Refining an antibody Fv against a Thiothrix endonuclease domain-containing protein

Our starting design is an antibody Fv that lays its long heavy-chain CDR3 along a strand of the target, an endonuclease domain-containing protein from Thiothrix. Every structure and binding effect we will discuss is predicted by computation, and none is measured.

Here is the target: MHRDLARNLRKNMTTPEQQLWATLRKRQLDGYRFRRQTPLGRYIADFVCLEARLVIELDGNHHHNQQGYDHERNHWMQQQNFRVLRFWNYEIQRHPETIIQQIRQALHHQS

And here is the starting design: VH: QVQLVQSGAEVKKPGASVKVSCKASGYTFTLHPLHWVRQAPGQGLEWMGTIIAYNGKANYAQKFQGRVSMTRDTSTSTVYMELSSLRYEDTAVYYCARLPLGISYTNVNDPDYRQSYWGQGTLVTVSS VL: QSVLTQPASVSGSPGQSITISCTGTSSDIDAGEPVSWYQQHPGKAPKLMIYEVSKRPSGVSSRFSGSKSGNTASLTISGLQAEDEADYYCFSPGKGDTDVFGGGTKLTVL

Folding the sequences together gives this model.
């Protein structure tokens, strides 16, 4: 039951996720490889480039944004040397070219 | 130290066009869209449109479709708004603005995404 | 085109809390749309007070809070002070890759 539900959720991306994936897949963005719905420890990253250690997360509007969960998640990600770039879903739909440039800059200006 | 500096006040006759400039500094110009917002005397804020600095694509409020053109020059980090077929009611202060993006980045506590930056405004007066 | 409706004016006494509403249709303000609030004093450019419904930018007093329920966003100012007297505008995505300001609310501190 839970495995089938989790697998089905991984197969059924939202429209903003589909739009972003269409741009990231197949090394289209400056040769970097992205993976989607990728387990990282106990968390699942929406998108990750392991080479650049960059996680990309899409936030849904009005989803409960639990500060404690986000703090624990970000802390764990930092301990693993990941950077997290998070976008509101609306931004992908409204300003896709701007969002792609933000991702490109994060990929090229690794700290 | 983000700055948006606009061109000076203009007086135009009905039927003419006006082109207002907005020079950006203190940030990477191509990473942020810029908005144009006007305010007629004693009236509220009116969104006119947004230009994507990276590629020059613009979206306009329906009211201004066909009369407004927004462009940019990446080499000078400048955006332009041109309003044609001017009418008496186009008398207003015209602002360029960089408004917040719904972005968060854990390695950089960058308040830049979570602020608004406004030009000083450009008064355009339409009179005969 | 999209319309965000605000009361034309609200007033309060120093130390009180006031709330300014911003109402759209379900297609203009819904669960998925960010809402921002701007303060404008006479002769000055607007200042961002709230973004993404309820978040405050750096330098904005915690007396300002935002919320959204259904098709209505709200700006609440607690501990009202004379300096809060200004015009307040909500701002939200509209239809067709457009954006929209509310009509504005003049806040008077009595």
């Amino acid at each position: 039951m839970h495995r089938d539900l989790a697998r089905n959720l991984r197969k059924n991306m939202t429209t903003p996720e589909q739009q972003l994936w269409a741009t990231l897949r197949k090394r289209q963005l400056d040769g970097y490889r992205f993976r989607r719905q990728t387990p990282l420890g106990r968390y699942i990253a929406d998108f990750v480039c392991l080479e650049a250690r960059l996680v990309i997360e899409l936030d849904g509007n009005h989803h409960h944004n639990q500060q404690g969960y986000d703090h624990e998640r970000n802390h764990w990600m930092q301990q693993q040397n990941f950077r997290v770039l998070r976008f509101w879903n609306y931004e992908i739909q409204r300003h896709p070219e701007t969002i792609i440039q933000q991702i490109r800059q994060a990929l090229h200006h690794q700290s | 130290q983000v700055q948006l500096v606009q061109s000076g006040a203009e007086v135009k006759k009905p039927g003419a066009s006006v082109k207002v400039s907005c020079k950006a500094s203190g940030y990477t110009f191509t990473l942020h869209p810029l908005h144009w917002v006007r305010q007629a005397p004693g009236q509220g804020l009116e969104w006119m449109g947004t230009i994507i600095a990276y590629n020059g694509k613009a979206n306009y409020a329906q009211k201004f479709q066909g009369r407004v053109s927004m462009t940019r020059d990446t080499s000078t980090s400048t955006v332009y708004m041109e309003l044609s077929s001017l009418r008496y009611e186009d008398t207003a202060v015209y602002y360029c603005a960089r408004l917040p993006l719904g972005i968060s980045y854990t390695n950089v506590n960058d308040p830049d995404y979570r602020q608004s930056y406004w030009g000083q405004g450009t008064l355009v007066t339409v009179s005969s | 085109q999209s319309v965000l409706t605000q009361p034309a004016s609200v007033s309060g006494s120093p130390g009180q809390s006031i709330t300014i509403s911003c109402t759209g249709t379900s297609s203009d303000i819904d669960a998925g749309e960010p809402v921002s609030w701007y303060q404008q004093h006479p002769g000055k450019a607007p200042k961002l007070m709230i973004y993404e419904v309820s978040k405050r930018p750096s330098g904005v007093s915690s007396r300002f809070s935002g919320s959204k329920s259904g098709n209505t966003a709200s700006l609440t100012i607690s501990g009202l002070q004379a300096e809060d007297e200004a015009d307040y505008y909500c701002f939200s995505p509209g239809k067709g890759d457009t954006d929209v300001f509310g009509g504005g609310t003049k806040l008077t501190v009595l």

HC and LC mark the antibody's heavy and light chains, each numbered sequentially. HC Gly102, Ser104 and Thr106 make backbone hydrogen bonds with target Trp88, Arg86 and Val84. HC CDR1 and CDR2 meet the target helix carrying Glu97, Gln101, Gln102 and Gln105, while the LC covers target Trp88, Tyr90 and Arg94. We compare each design with the parent sequence, meaning the best one so far.

We begin with HC Ile52Leu in CDR2 and HC Leu101Phe in CDR3, and the bottom line is poorer predicted binding. Leu52 picks up target His95. Where Leu101 rested against target Glu91, the ring also reaches His95, Thr98, Ile99 and Gln102. But neighboring HC Gly102 loses its backbone bond to target Trp88, so the added bulk may disturb the loop, though we cannot separate the mutations.

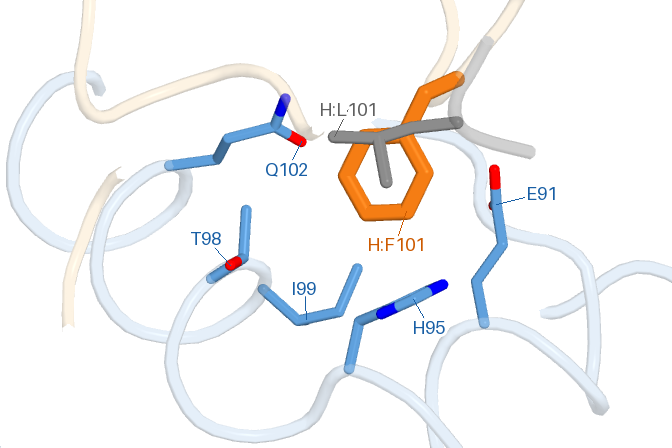
HC Leu101Phe beside target Glu91, His95, Thr98, Ile99 and Gln102, with the old side chain gray, the new one orange and target residues blue. Each close-up shows one of several predicted models, with close polar atoms joined by dashes; the description keeps to bonds found in a majority of the models.

Versus the parent sequence, HC Leu101Lys with LC Pro34Tyr is predicted to bind far worse. The leucine lay against target Glu91, and the CDR1 proline against target Trp88 and Tyr90. The variant cannot be placed reliably on the target, so there are no new contacts to explain the loss.

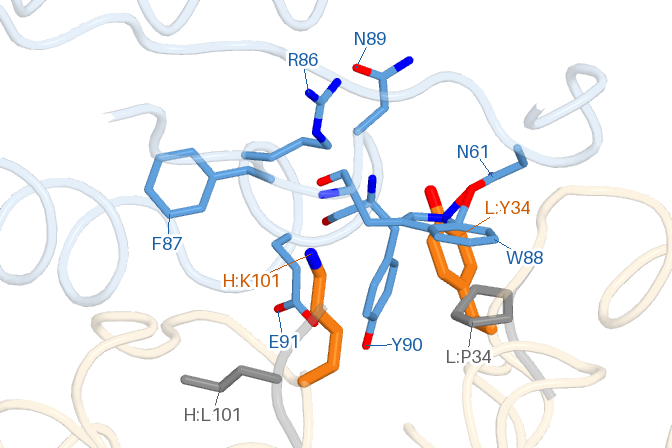
LC Pro34Tyr and HC Leu101Lys, laid onto the parent's pose, near target Trp88, Tyr90 and Glu91.

For HC Thr50Leu, in CDR2, affinity is estimated to be close to that of the parent sequence. The threonine only grazes target His95, and the leucine finds no consistent partner, so little seems at stake. We keep the threonine.

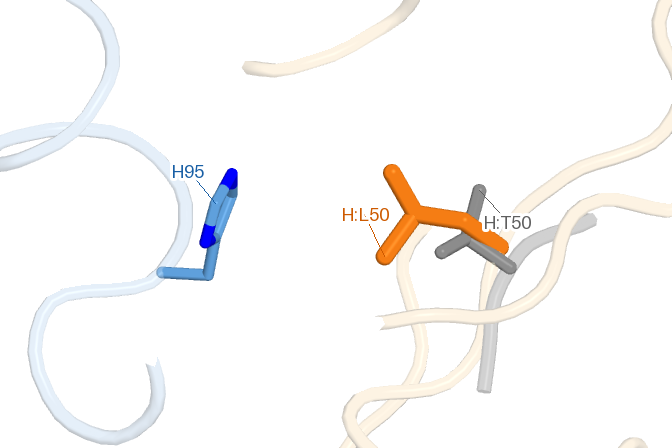
HC Thr50Leu with target His95.

Now we evaluate HC Gly102Arg with LC Pro34Leu, and the result is a looser binder in the model. The arginine forms a salt bridge with target Glu91, but glycine's backbone bonds to Trp88 and Glu91 give way to one with Gln102. LC Leu34 keeps target Trp88 and trades Tyr90 for Glu91, and the whole pose shifts. The salt bridge apparently cannot pay for the rearrangement.

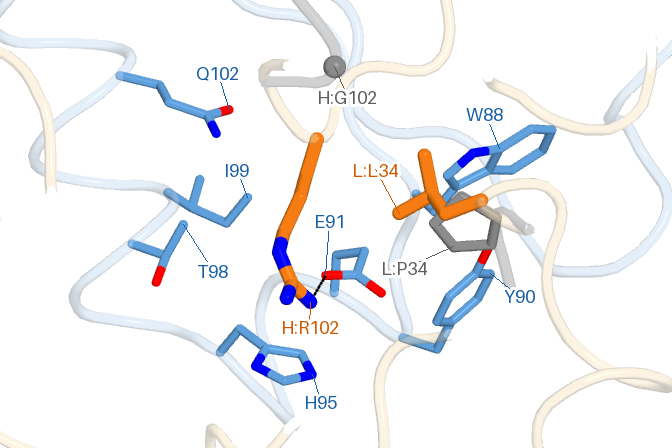
HC Gly102Arg and LC Pro34Leu near target Trp88, Tyr90, Glu91 and Gln102, with the old binder laid onto the new pose.

When HC Tyr54Ala is set against the parent sequence, its predicted binding is superior. The CDR2 tyrosine leaned on target Gln101 and hydrogen-bonded to it, whereas alanine nestles against target Glu97. Giving up a hydrogen bond can be cheap when water can replace it, and a small side chain may fit this helix more comfortably. This becomes our parent sequence.

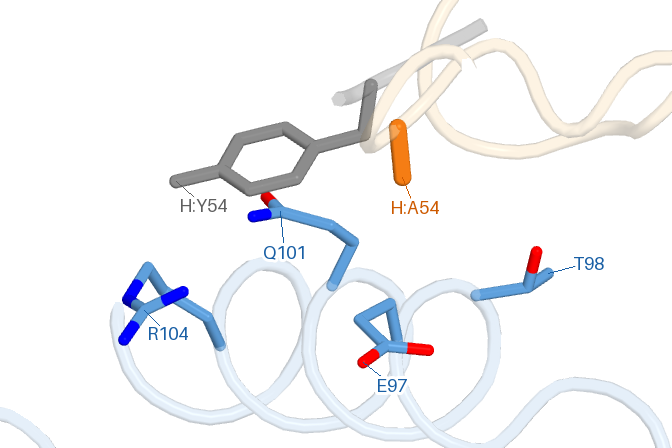
HC Tyr54Ala beside target Glu97, Thr98, Gln101 and Arg104.

The bottom line on HC Leu31Tyr with HC Ile103Leu is much poorer predicted binding. In CDR1, the tyrosine keeps target Gln101, Gln105 and the backbone bond to Gln102, but no longer packs against Gln102. In CDR3, Leu103 keeps target Phe87 and also lets go of Gln102. The pose shifts, suggesting that one or both new shapes fit poorly against the helix.

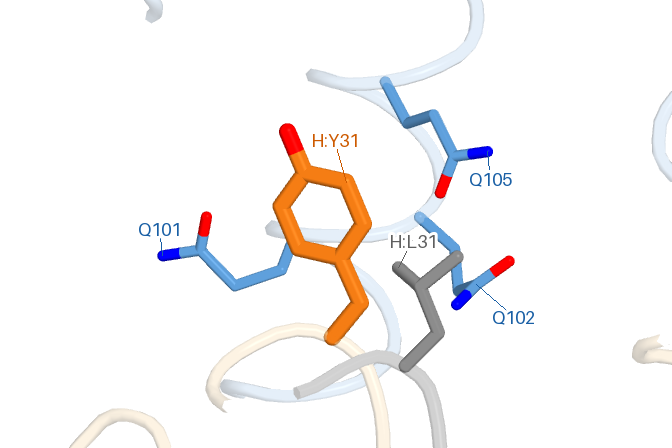
HC Leu31Tyr beside target Gln101, Gln102 and Gln105.

Compared with the parent sequence, HC Thr28Ser with HC Tyr105Asn is expected to bind about equally well. Thr28, in CDR1, only brushed target Gln105, and serine makes no lasting contact. Tyr105, in CDR3, hydrogen-bonded to target Arg83 and covered Val84, Leu85 and Ala106, while asparagine retains just Leu85. The contacts don't explain why this costs so little, and neither mutation is kept.

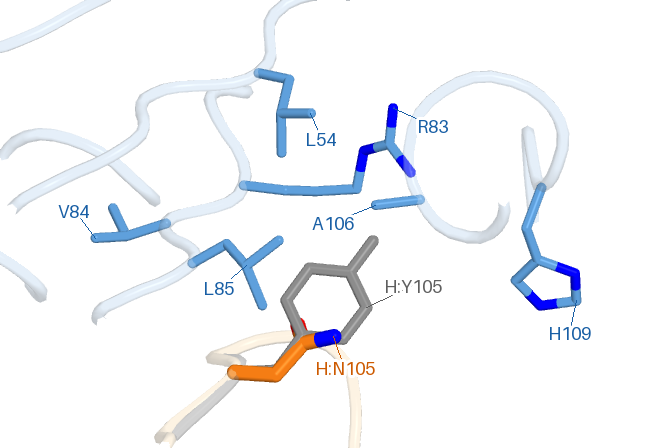
HC Tyr105Asn with target Arg83, Val84, Leu85 and Ala106.

The affinity of LC Thr98Glu, in CDR3, is estimated to be near that of the parent sequence. Both residues hydrogen-bond to target Arg94 through the backbone, which needs no particular side chain. LC Gly96 adds another such bond, but the glutamate forms no salt bridge. The parent sequence stays.

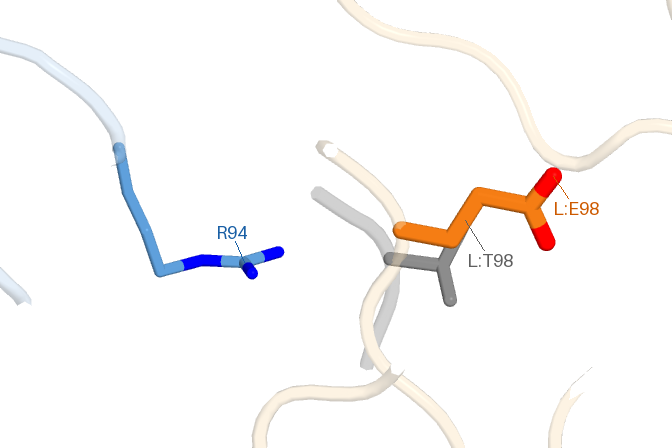
LC Thr98Glu beside target Arg94.

Next comes HC Ile52Leu with HC Leu101Gln, which is modelled as a far looser binder. Either residue at 52 rests against target His95, but Gln101 of the HC scarcely reaches target Glu91, and HC Gly102 loses its bond to that glutamate. Like charges also approach, LC Glu52 near target Asp59 and LC Lys55 near target Arg86. Losing the hydrophobic leucine is a plausible cause, though the mutations come together.

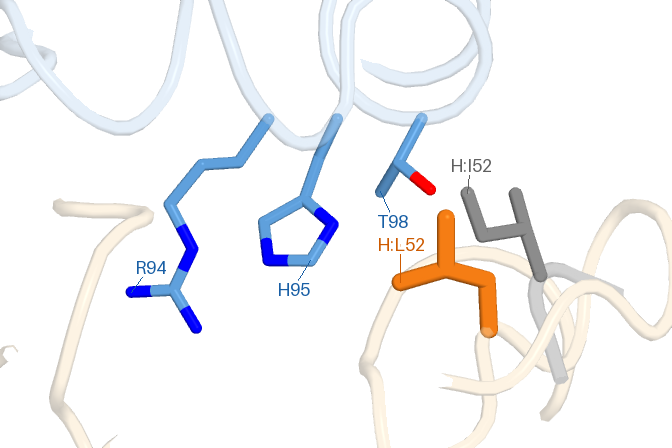
HC Ile52Leu with target Arg94, His95 and Thr98.

We set HC Leu101Asn alone against the parent sequence, and its predicted binding is greatly inferior. Asparagine only skims target Tyr90 and Glu91, and hydrogen bonds vanish between HC Tyr105 and target Arg83 and between LC Glu52 and target Trp88. Here the position is isolated. Asparagine resembles leucine in shape but is polar, so we can infer that hydrophobic character matters.

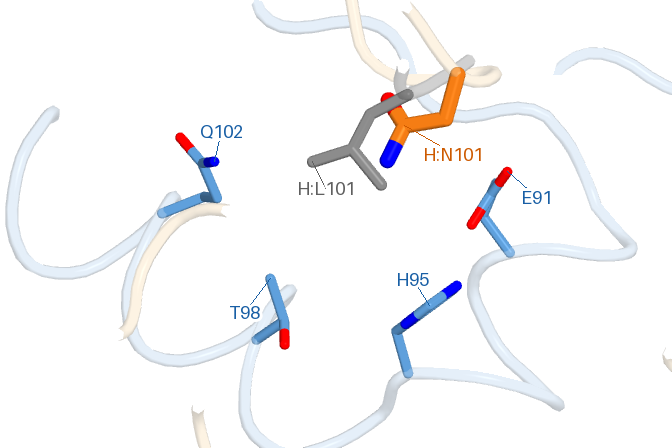
HC Leu101Asn with target Glu91, His95, Thr98 and Gln102.

For HC Leu31Thr with HC His32Phe, the bottom line is improved predicted binding. Threonine preserves leucine's contacts with target Gln101, Gln102 and Gln105, and the phenylalanine, like the histidine, touches the helix only lightly. The gains appear next door, where HC Thr28 now hydrogen-bonds to target Gln105 and HC Thr30 to target Gln101. Together the mutations may settle CDR1 against these glutamines, and both are carried forward.

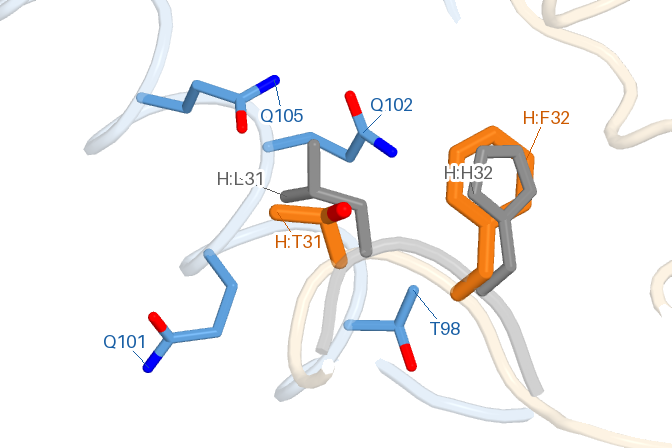
HC Leu31Thr and His32Phe beside target Thr98, Gln101, Gln102 and Gln105.

Versus this new parent sequence, HC Val108Ile with HC Tyr113Leu, both in CDR3, is predicted to bind better. Valine hardly reached target Arg83, while the longer isoleucine lies against both Arg83 and Leu85. Leu113 gives up tyrosine's hydrogen bond to target Gln102, and elsewhere HC Pro33 gains target His95. Extra hydrophobic contact along the strand may outweigh the lost bond, but the credit belongs to the pair, and we keep both.

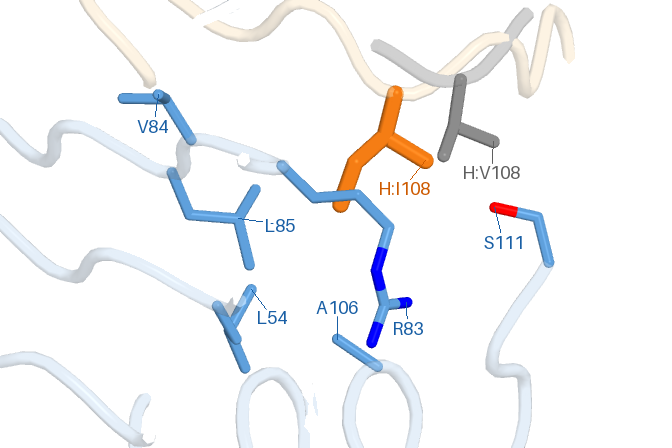
HC Val108Ile with target Leu54, Arg83, Val84 and Leu85.

The HC Asn107His variant's affinity is estimated to be lower than that of the parent sequence. In the parent, this CDR3 asparagine hydrogen-bonds to the backbone of target Phe82 and Val84. Histidine keeps only the packing against target Arg83. A compact amide can both donate and accept hydrogen bonds along a backbone, and the ring probably cannot match that geometry.

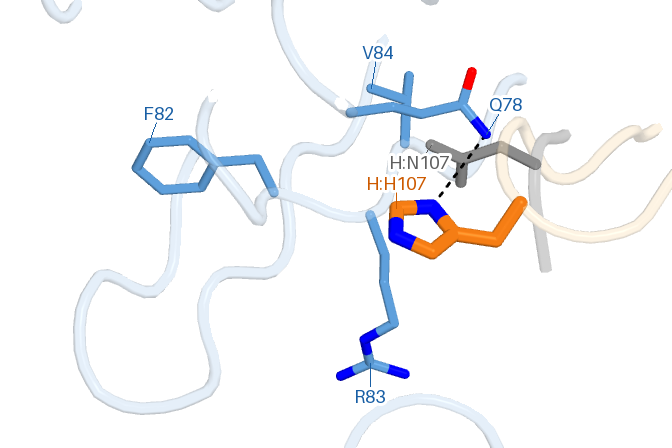
HC Asn107His beside target Gln78, Phe82, Arg83 and Val84.

With HC Leu101Tyr and HC Asn107Glu under evaluation, we get a much looser predicted binder. Leu101 by now sits against target Thr98 and Gln102. Tyrosine adds Glu91, His95 and Ile99, and a hydrogen bond to the Glu91 backbone. Glutamate, however, forfeits asparagine's bonds to the target backbone, and HC Ser104 loses a bond to target Arg86. Either mutation could be responsible, but again an aromatic at 101 adds contacts in a design that fares worse.

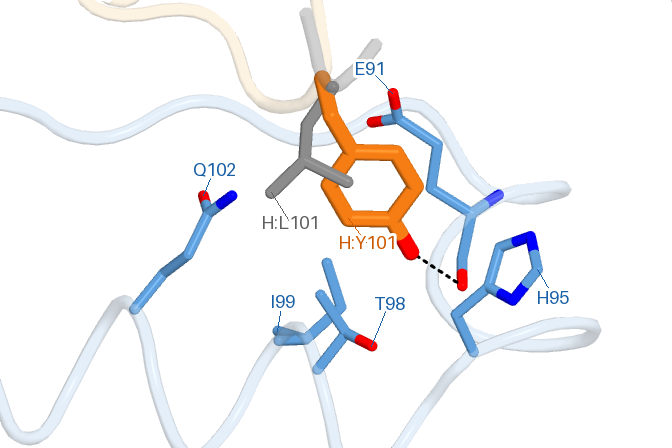
HC Leu101Tyr with target Glu91, His95, Thr98, Ile99 and Gln102.

Set against the parent sequence, HC Tyr105Asn with LC Asp97Glu shows inferior predicted binding. Tyr105 now contacts target Asn74, Val84 and Arg86, with a backbone bond to Arg86, whereas asparagine touches only Leu85. In LC CDR3, Asp97 lay against target Arg94, which the longer glutamate hardly meets. Tyr105Asn was tolerated earlier, so the cost may come from the LC mutation or from the tyrosine's changed role.

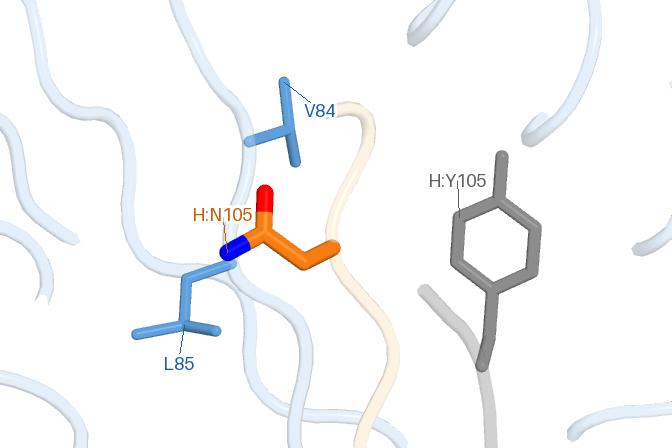
HC Tyr105Asn with target Val84 and Leu85, with the old binder laid onto the new pose.

The best design overall therefore carries HC Leu31Thr, His32Phe, Tyr54Ala, Val108Ile and Tyr113Leu, with the LC unchanged. It is predicted to bind far better than the start, with a confidently modelled interface.

Here is its sequence: VH: QVQLVQSGAEVKKPGASVKVSCKASGYTFTTFPLHWVRQAPGQGLEWMGTIIAANGKANYAQKFQGRVSMTRDTSTSTVYMELSSLRYEDTAVYYCARLPLGISYTNINDPDLRQSYWGQGTLVTVSS VL: QSVLTQPASVSGSPGQSITISCTGTSSDIDAGEPVSWYQQHPGKAPKLMIYEVSKRPSGVSSRFSGSKSGNTASLTISGLQAEDEADYYCFSPGKGDTDVFGGGTKLTVL

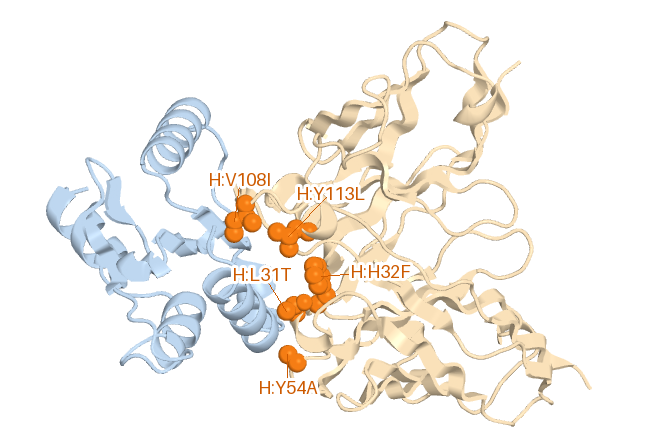
The whole final complex, with the target pale blue, the binder pale orange and side chains that differ from the start as orange spheres.

So what does this target want? The predictions favor an HC CDR3 that follows the target backbone from Phe82 to Trp88, with glycine at 102, isoleucine at 103 against target Phe87, serine at 104 and an asparagine amide at 107. They favor leucine at HC 101, hydrophobic but modest in size, since every polar, charged or aromatic replacement tried belongs to a design that fares worse. Isoleucine at HC 108, introduced alongside Leu113, covers target Arg83 and Leu85.

Against the target helix, the predictions favor small side chains: alanine at HC 54 and threonines at HC 28, 30 and 31 facing the glutamines, with Phe32 beside them. The favored LC keeps Pro34 against target Trp88 and Tyr90, and Asp97 and Asp99 at target Arg94, while LC 98 and HC 50 tolerate the changes tried. What to avoid, on these predictions, is added bulk or charge that wins local contacts while disrupting the hydrogen bonds along the target strand.